A protein surface that mixes oily side chains with charged ones poses a chemical problem: a binder has to cover the nonpolar parts without stranding polar groups away from water or a partner. The target here, a STAS/SEC14 domain-containing protein from an Anaerolineae bacterium, presents such a surface on its helices and loops, and the binder is a nanobody (VHH). All structures and outcomes below are computed, so experiments might show something different.

Target sequence: MTNDPMTAPTRTVIVKAGYRRERLPGNILIMRLLDSQRESLDAWYEDCCKCMSAWRPGRRLRYLHDIRHAEYITPYATERVIRVLAKMRQLPVTDGRGAILLQTPALGSVLGTFFKRRTYANWQVQFFNDEHEAIRWLEW

Starting nanobody: QVQLQESGGGLVQPGGSLRLSCAASGDISRFDFMGWYRQSPGKQRELVATIISDGNTYHVYSVKGRFTISRENAKNAWYLQMNSLKPEDTGVYYCHALDDDLRQSWGQGTQVTVSS

Residues are numbered sequentially along each chain, not by an antibody scheme. In the starting model, the nanobody's framework lies against target Y72, I73, T74, P75 and T78. Its CDR1 and CDR2 loops meet the stretch around target V110 and F114, while CDR3 reaches target I82 and R89. Each mutant is compared with the parent sequence, meaning the best design so far.

What happens when S53T adds a methyl group to a serine in the binder's CDR2?

Prediction: The mutant scores above the parent sequence. Binder S53 only grazes target R117, whereas T53 forms a hydrogen bond with it. Threonine's branch may help hold the hydroxyl in a useful orientation. The backbones of binder D99 and D100 lose their hydrogen bonds to target R118, but the balance is favorable and S53T is carried forward.

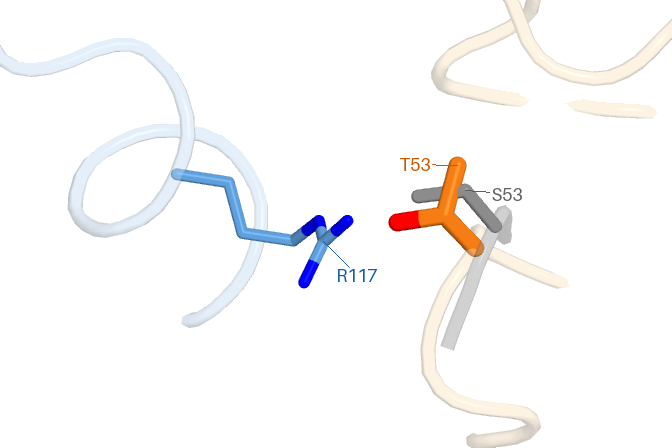
S53T is shown beside target R117, with the old side chain in gray, the new one in orange and the target in blue. Dashes in these pictures mark polar contacts in a single prediction; the discussion ignores those that don't recur across predictions.

Does it matter if L98I, in CDR3, exchanges leucine for its isomer?

Prediction: This change is predicted to boost binding. Binder L98 rests against target I82, and I98 keeps that contact while also reaching target F114. Moving the branch closer to the backbone plausibly gives a better fit between these hydrophobic residues at no extra volume. L98I joins the parent sequence.

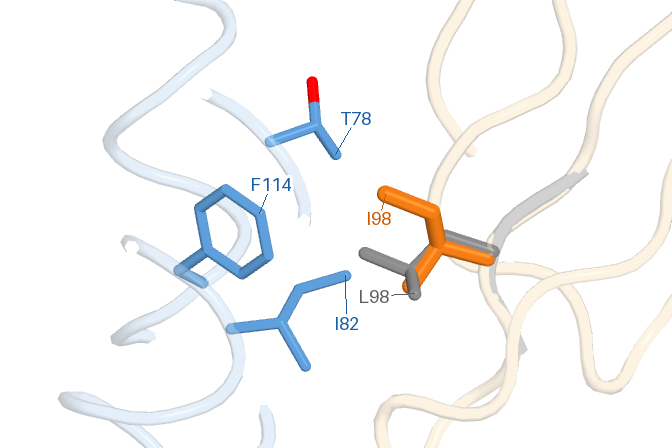
L98I is shown with target T78, I82 and F114.

How does Q104L fare, replacing a CDR3 amide with a hydrocarbon side chain?

Prediction: The mutant is predicted to bind worse. Binder Q104 both lies against target I82 and hydrogen bonds to target E79. Leucine preserves only the first interaction, and a new contact between binder L102 and target I82 does not make up the difference. The target's carboxylate probably benefits from a polar partner, and Q104 stays.

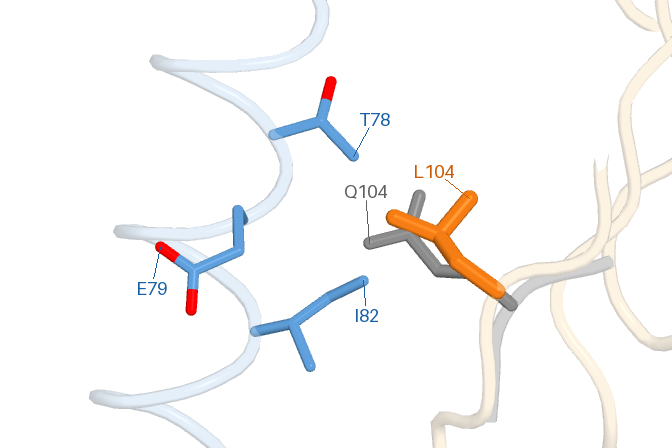
Q104L is shown with target T78, E79 and I82.

What follows from combining I52T in CDR2 with D100G in CDR3?

Prediction: The pair brings a predicted gain. Binder T52 touches target V110 and T113, as isoleucine does, and G100 retains the backbone hydrogen bond to target R89. The new contacts arise elsewhere, between binder N56 and target S109 and between binder L102 and target I82. Smaller side chains may let the loops settle closer, although neither change can be credited separately. Both are carried forward.

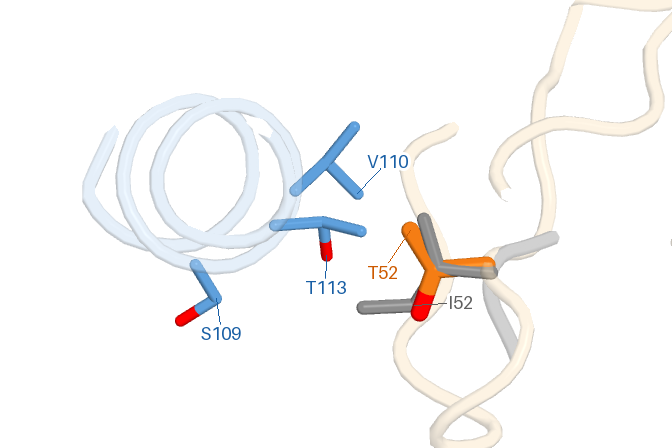
I52T is shown with target S109, V110 and T113.

What is the effect of F33M, which trades an aromatic ring in CDR1 for a flexible thioether?

Prediction: The mutant scores about level with the parent sequence. Binder F33 contacts target V110, T113 and F114. Methionine keeps V110 and F114 but lets go of T113, while binder I98 picks up a contact with target F114 that the current parent lacks. A nonpolar chain appears able to stand in for the ring, but without an advantage it is not adopted.

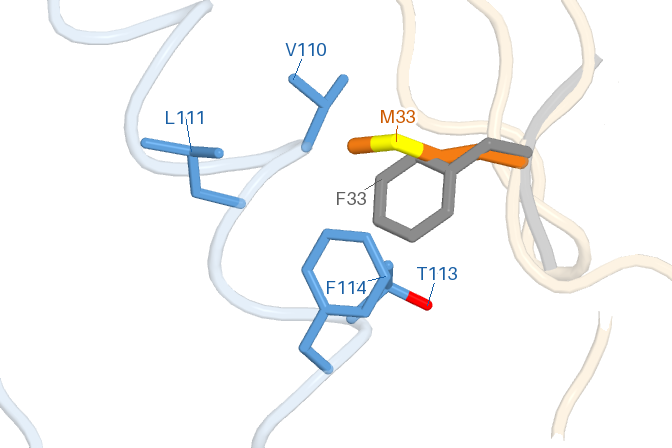
F33M is shown with target V110, L111, T113 and F114.

How does the design respond when G100A adds a methyl group in CDR3?

Prediction: Predicted binding is essentially unchanged. Glycine and alanine both hydrogen bond to target R89 through the backbone, an interaction that needs no particular side chain. The loop apparently has room for the methyl group, and G100 remains.

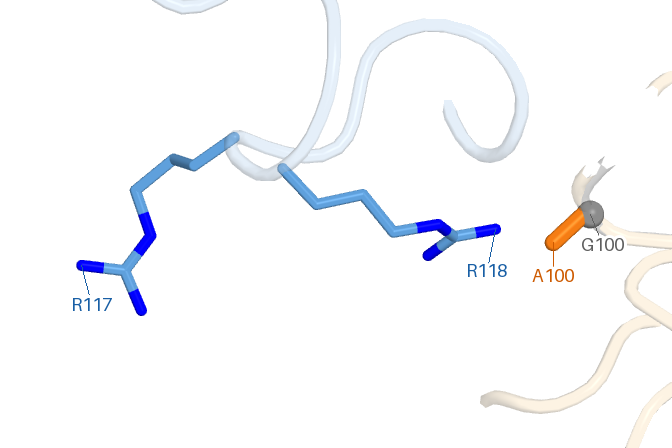
G100A is shown with target R117 and R118.

What about G100E, which puts a long acidic side chain at the same position?

Prediction: This mutant is on a par with the parent sequence. Binder E100 keeps the backbone bond to target R89, and also lies against target R117 and forms a salt bridge with it. The cost of ordering flexible side chains and stripping away their water may cancel the attraction, as often happens with exposed ion pairs. G100 is retained.

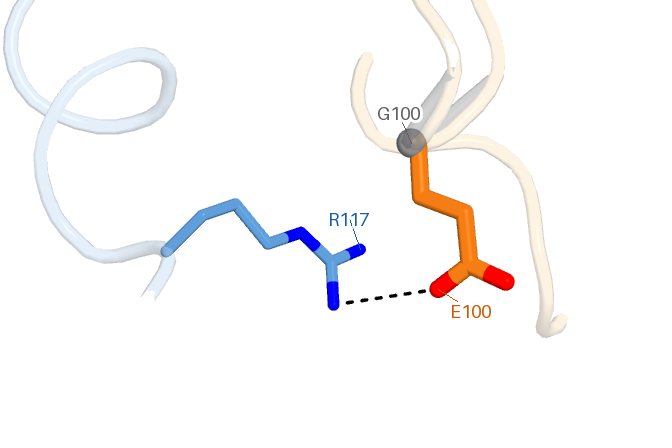
G100E is shown with target R117.

What do two glutamates do, introduced by F33E in CDR1 and D101E in CDR3?

Prediction: The result is a large predicted loss. In the parent sequence, binder F33 covers target V110, T113 and F114, while binder D101 only brushes target R89. The mutant cannot be placed reliably on the target, so its contacts are unknown. A charge facing a hydrophobic patch is the likelier culprit, but the changes are not separated here. Neither is kept.

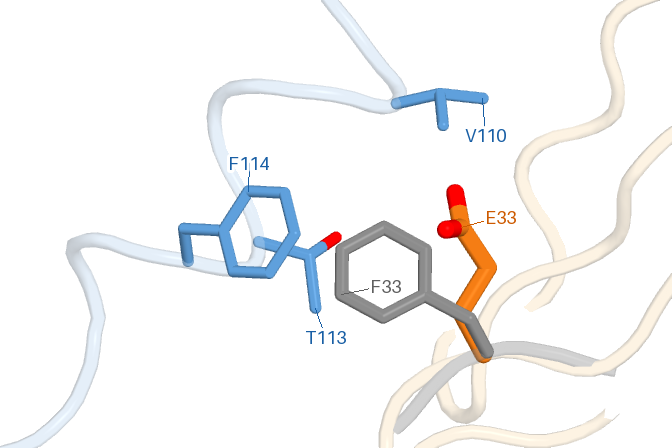
F33E is laid onto the parent's pose, with target V110, T113 and F114.

How does F33M in CDR1 perform together with Y58N in CDR2?

Prediction: The mutant scores far below the parent sequence. Binder Y58 spans target T104, A106, L107 and V110. Asparagine loses T104 but still touches the others, and it hydrogen bonds to the backbone of target L107. Binder M33 again holds target V110 and F114 without T113.

The surroundings also shift. Binder D32 gains contact with target F114 and a salt bridge to target R118, and binder D54 swaps its salt bridge with target K116 for a hydrogen bond to target T113. Binder T50 and L102 lose touch with target V110 and R89, respectively. Since F33M alone is neutral, suspicion falls on the missing tyrosine ring, and both changes are dropped.

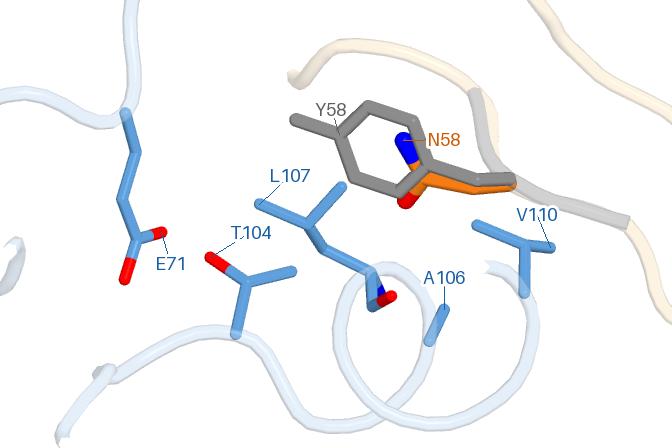
Y58N is shown with target E71, T104, A106, L107 and V110.

Where does F33L rank, with a branched aliphatic side chain in CDR1?

Prediction: It is neither superior nor inferior by the score. Leucine reaches target V110, T113 and F114 just as phenylalanine does, and binder I98 gains contact with target F114. This suggests that nonpolar bulk matters more than aromaticity at binder position 33. The parent sequence keeps F33.

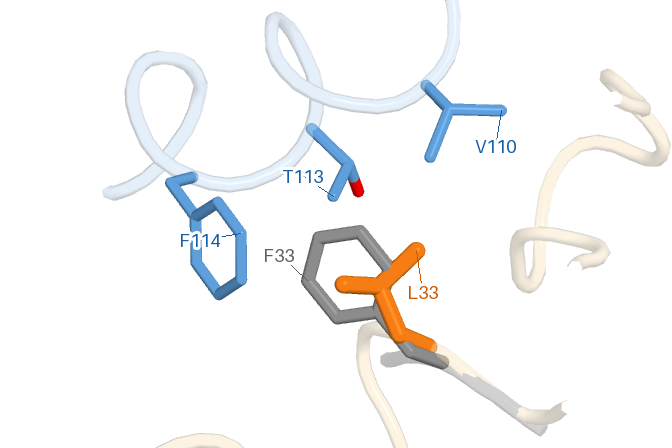
F33L is shown with target V110, T113 and F114.

What comes of shortening a CDR3 side chain by one carbon with I98V?

Prediction: The mutant is predicted to bind about as well as the parent sequence. Both side chains sit against target I82, and both branch next to the backbone, which may be why valine serves equally well. I98 stays in place.

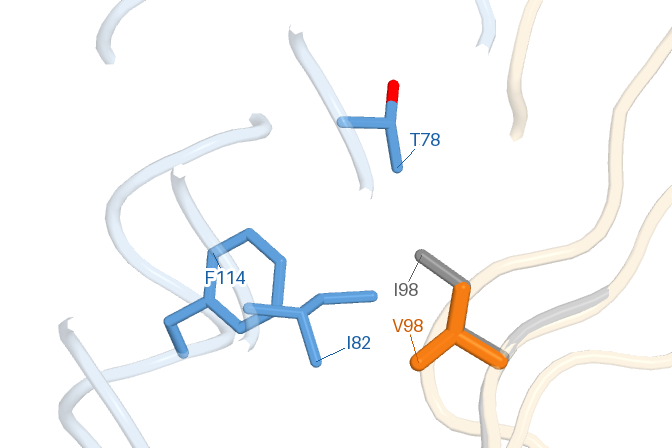
I98V is shown with target T78, I82 and F114.

What if neighboring CDR1 residues change together, as D32E and F33M?

Prediction: There is no clear predicted gain or loss. Binder E32 preserves the salt bridge that D32 makes with target R117, and binder M33 stays against target V110 and F114. Both positions give up contact with target T113, so those particular contacts seem dispensable. The pair is not adopted.

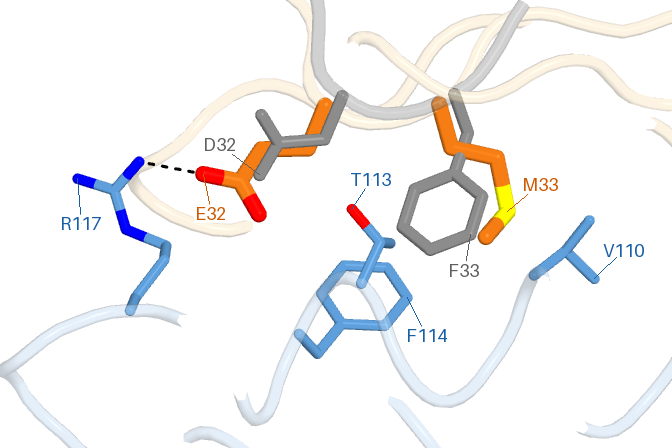
D32E and F33M are shown with target V110, T113, F114 and R117.

What does Y58N do on its own in CDR2?

Prediction: It is predicted to diminish binding sharply. The parent's tyrosine lies across target T104, A106, L107 and V110, whereas the mutant yields no trustworthy model of the complex. This change alone is therefore enough for a large loss, probably because a short polar amide cannot replace a broad ring on a mostly nonpolar surface. Y58 is retained.

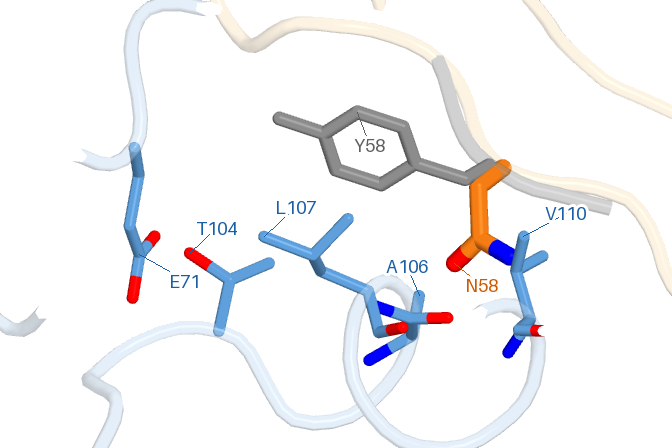
Y58N is laid onto the parent's pose, with target E71, T104, A106, L107 and V110.

How does Y58N behave when accompanied by I98K in CDR3?

Prediction: The combination is far inferior by the score. It removes the tyrosine ring and puts a positive charge where binder I98 meets hydrophobic target I82, and no dependable arrangement of the two proteins emerges. Lysine looks chemically ill suited there, but Y58N already causes a large loss, so the cost of I98K is unknown. Both are discarded.

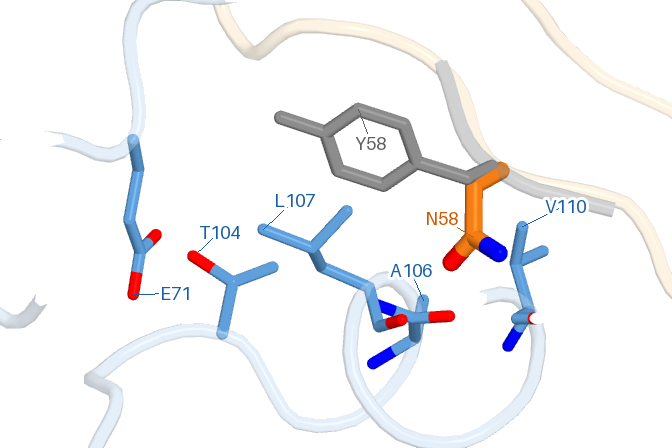
Y58N from this double mutant is overlaid on the parent's pose, with target E71, T104, A106, L107 and V110.

What results from making N56S and Y58E together in CDR2?

Prediction: The mutant is predicted to bind much worse. In the parent sequence, binder N56 touches target S109, next to the patch under binder Y58. The mutant's placement is too uncertain to read contacts from. A carboxylate in place of the ring would plausibly suit target L107 and V110 poorly, although a contribution from N56S cannot be excluded. Neither change goes forward.

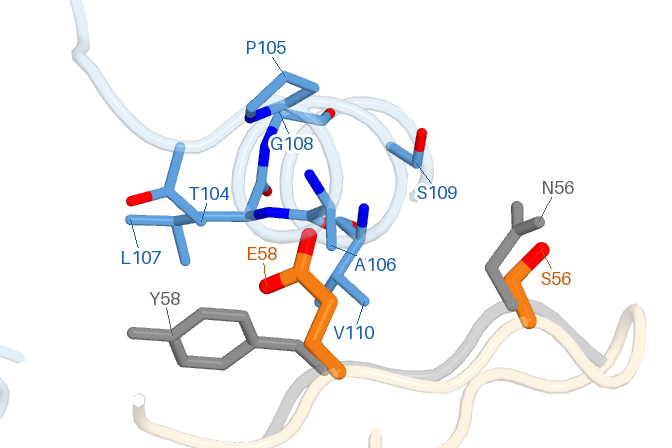
N56S and Y58E are laid onto the parent's pose, with target T104, P105, A106, L107, G108, S109 and V110.

Does lengthening a CDR2 amide through N56Q make a difference?

Prediction: The two designs score much alike. Glutamine rests against target S109 as asparagine does, suggesting that this contact tolerates a little extra length. The parent sequence keeps N56.

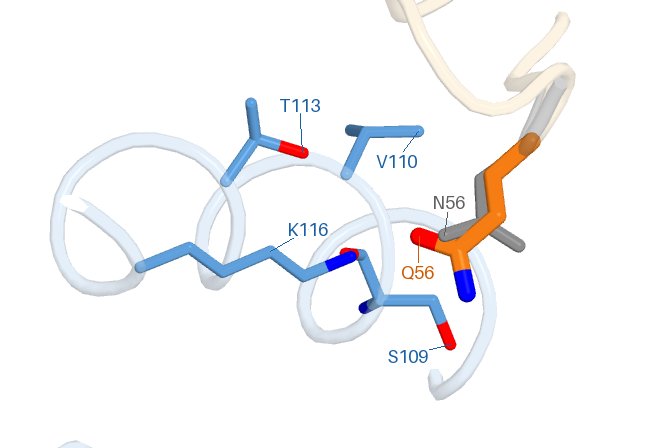
N56Q is shown with target S109, V110, T113 and K116.

What happens when T50A trims a CDR2 side chain to a methyl group?

Prediction: Predicted binding holds roughly steady. Binder T50 sits against target V110, which alanine scarcely reaches. Binder L102 also loses contact with target I82, while binder I98 gains one with target F114. These small shifts may offset one another, and T50 stays.

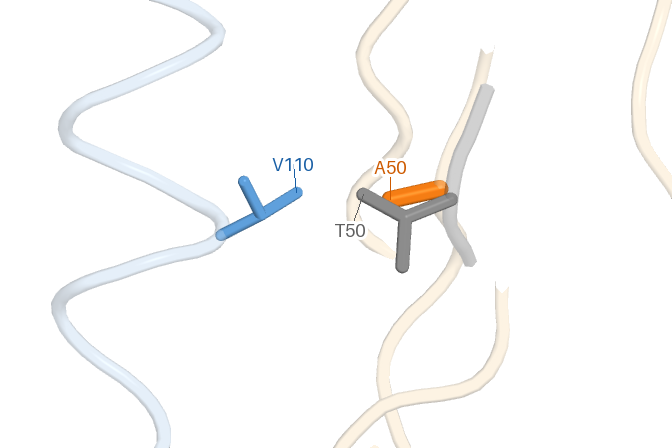
T50A is shown with target V110.

How does F33M in CDR1 fare alongside D54A, which removes a charge from CDR2?

Prediction: The mutant is comparable to the parent sequence by the score. Binder M33 keeps target V110 and F114 but not T113, and binder I98 gains contact with target F114. Binder A54 loses the salt bridge to target K116 and finds no stable contact to replace it. That ion pair seems to contribute little overall, at least alongside F33M. Neither change is adopted.

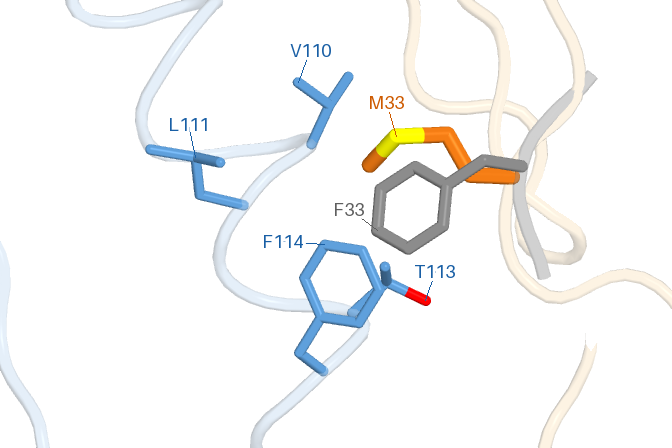
F33M is shown with target V110, L111, T113 and F114.

The best design overall carries I52T, S53T, L98I and D100G. It scores far above the starting nanobody, and its interface is modelled with confidence.

Final nanobody: QVQLQESGGGLVQPGGSLRLSCAASGDISRFDFMGWYRQSPGKQRELVATITTDGNTYHVYSVKGRFTISRENAKNAWYLQMNSLKPEDTGVYYCHAIDGDLRQSWGQGTQVTVSS

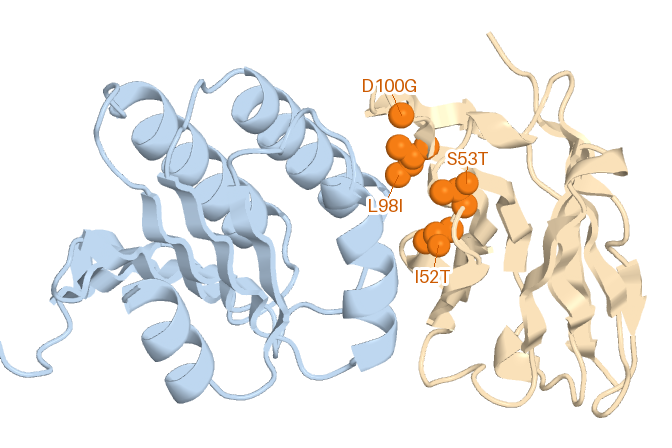
The whole final complex is shown with the target in pale blue, the binder in pale orange and the side chains that differ from the start as orange spheres.

For this target, the predictions favor nonpolar cover over the helical surface around L107, V110 and F114. Binder Y58 is the clearest requirement, since every mutant that replaces it scores far lower. Binder position 33 suits a sizeable hydrophobic side chain, with phenylalanine, leucine and methionine about equal. Against target I82, binder position 98 favors isoleucine over leucine and also accepts valine. Binder Q104 is preferred to leucine, probably because it offers target E79 a hydrogen bond.

Threonine is favored at binder position 53, as is the combination of T52 and G100, although position 100 also accepts alanine or glutamate. In the model, binder L102 nestles among target I82, L85, A86, R89 and F114. Framework residues Y37, Q44 to L47 and W106 hold the target segment from Y72 to T78, including a backbone hydrogen bond between binder L47 and target I73. These framework positions and L102 are never varied, so their importance rests on the structure alone.

The predictions argue against small polar or charged replacements for binder Y58 and, less directly, against charge at positions 33 and 98. They give little reason to chase salt bridges, since adding one at binder position 100 or removing one at position 54 leaves predicted binding about the same. What they favor is well-fitted hydrophobic contact, with neutral hydrogen-bonding side chains at binder positions 53 and 104.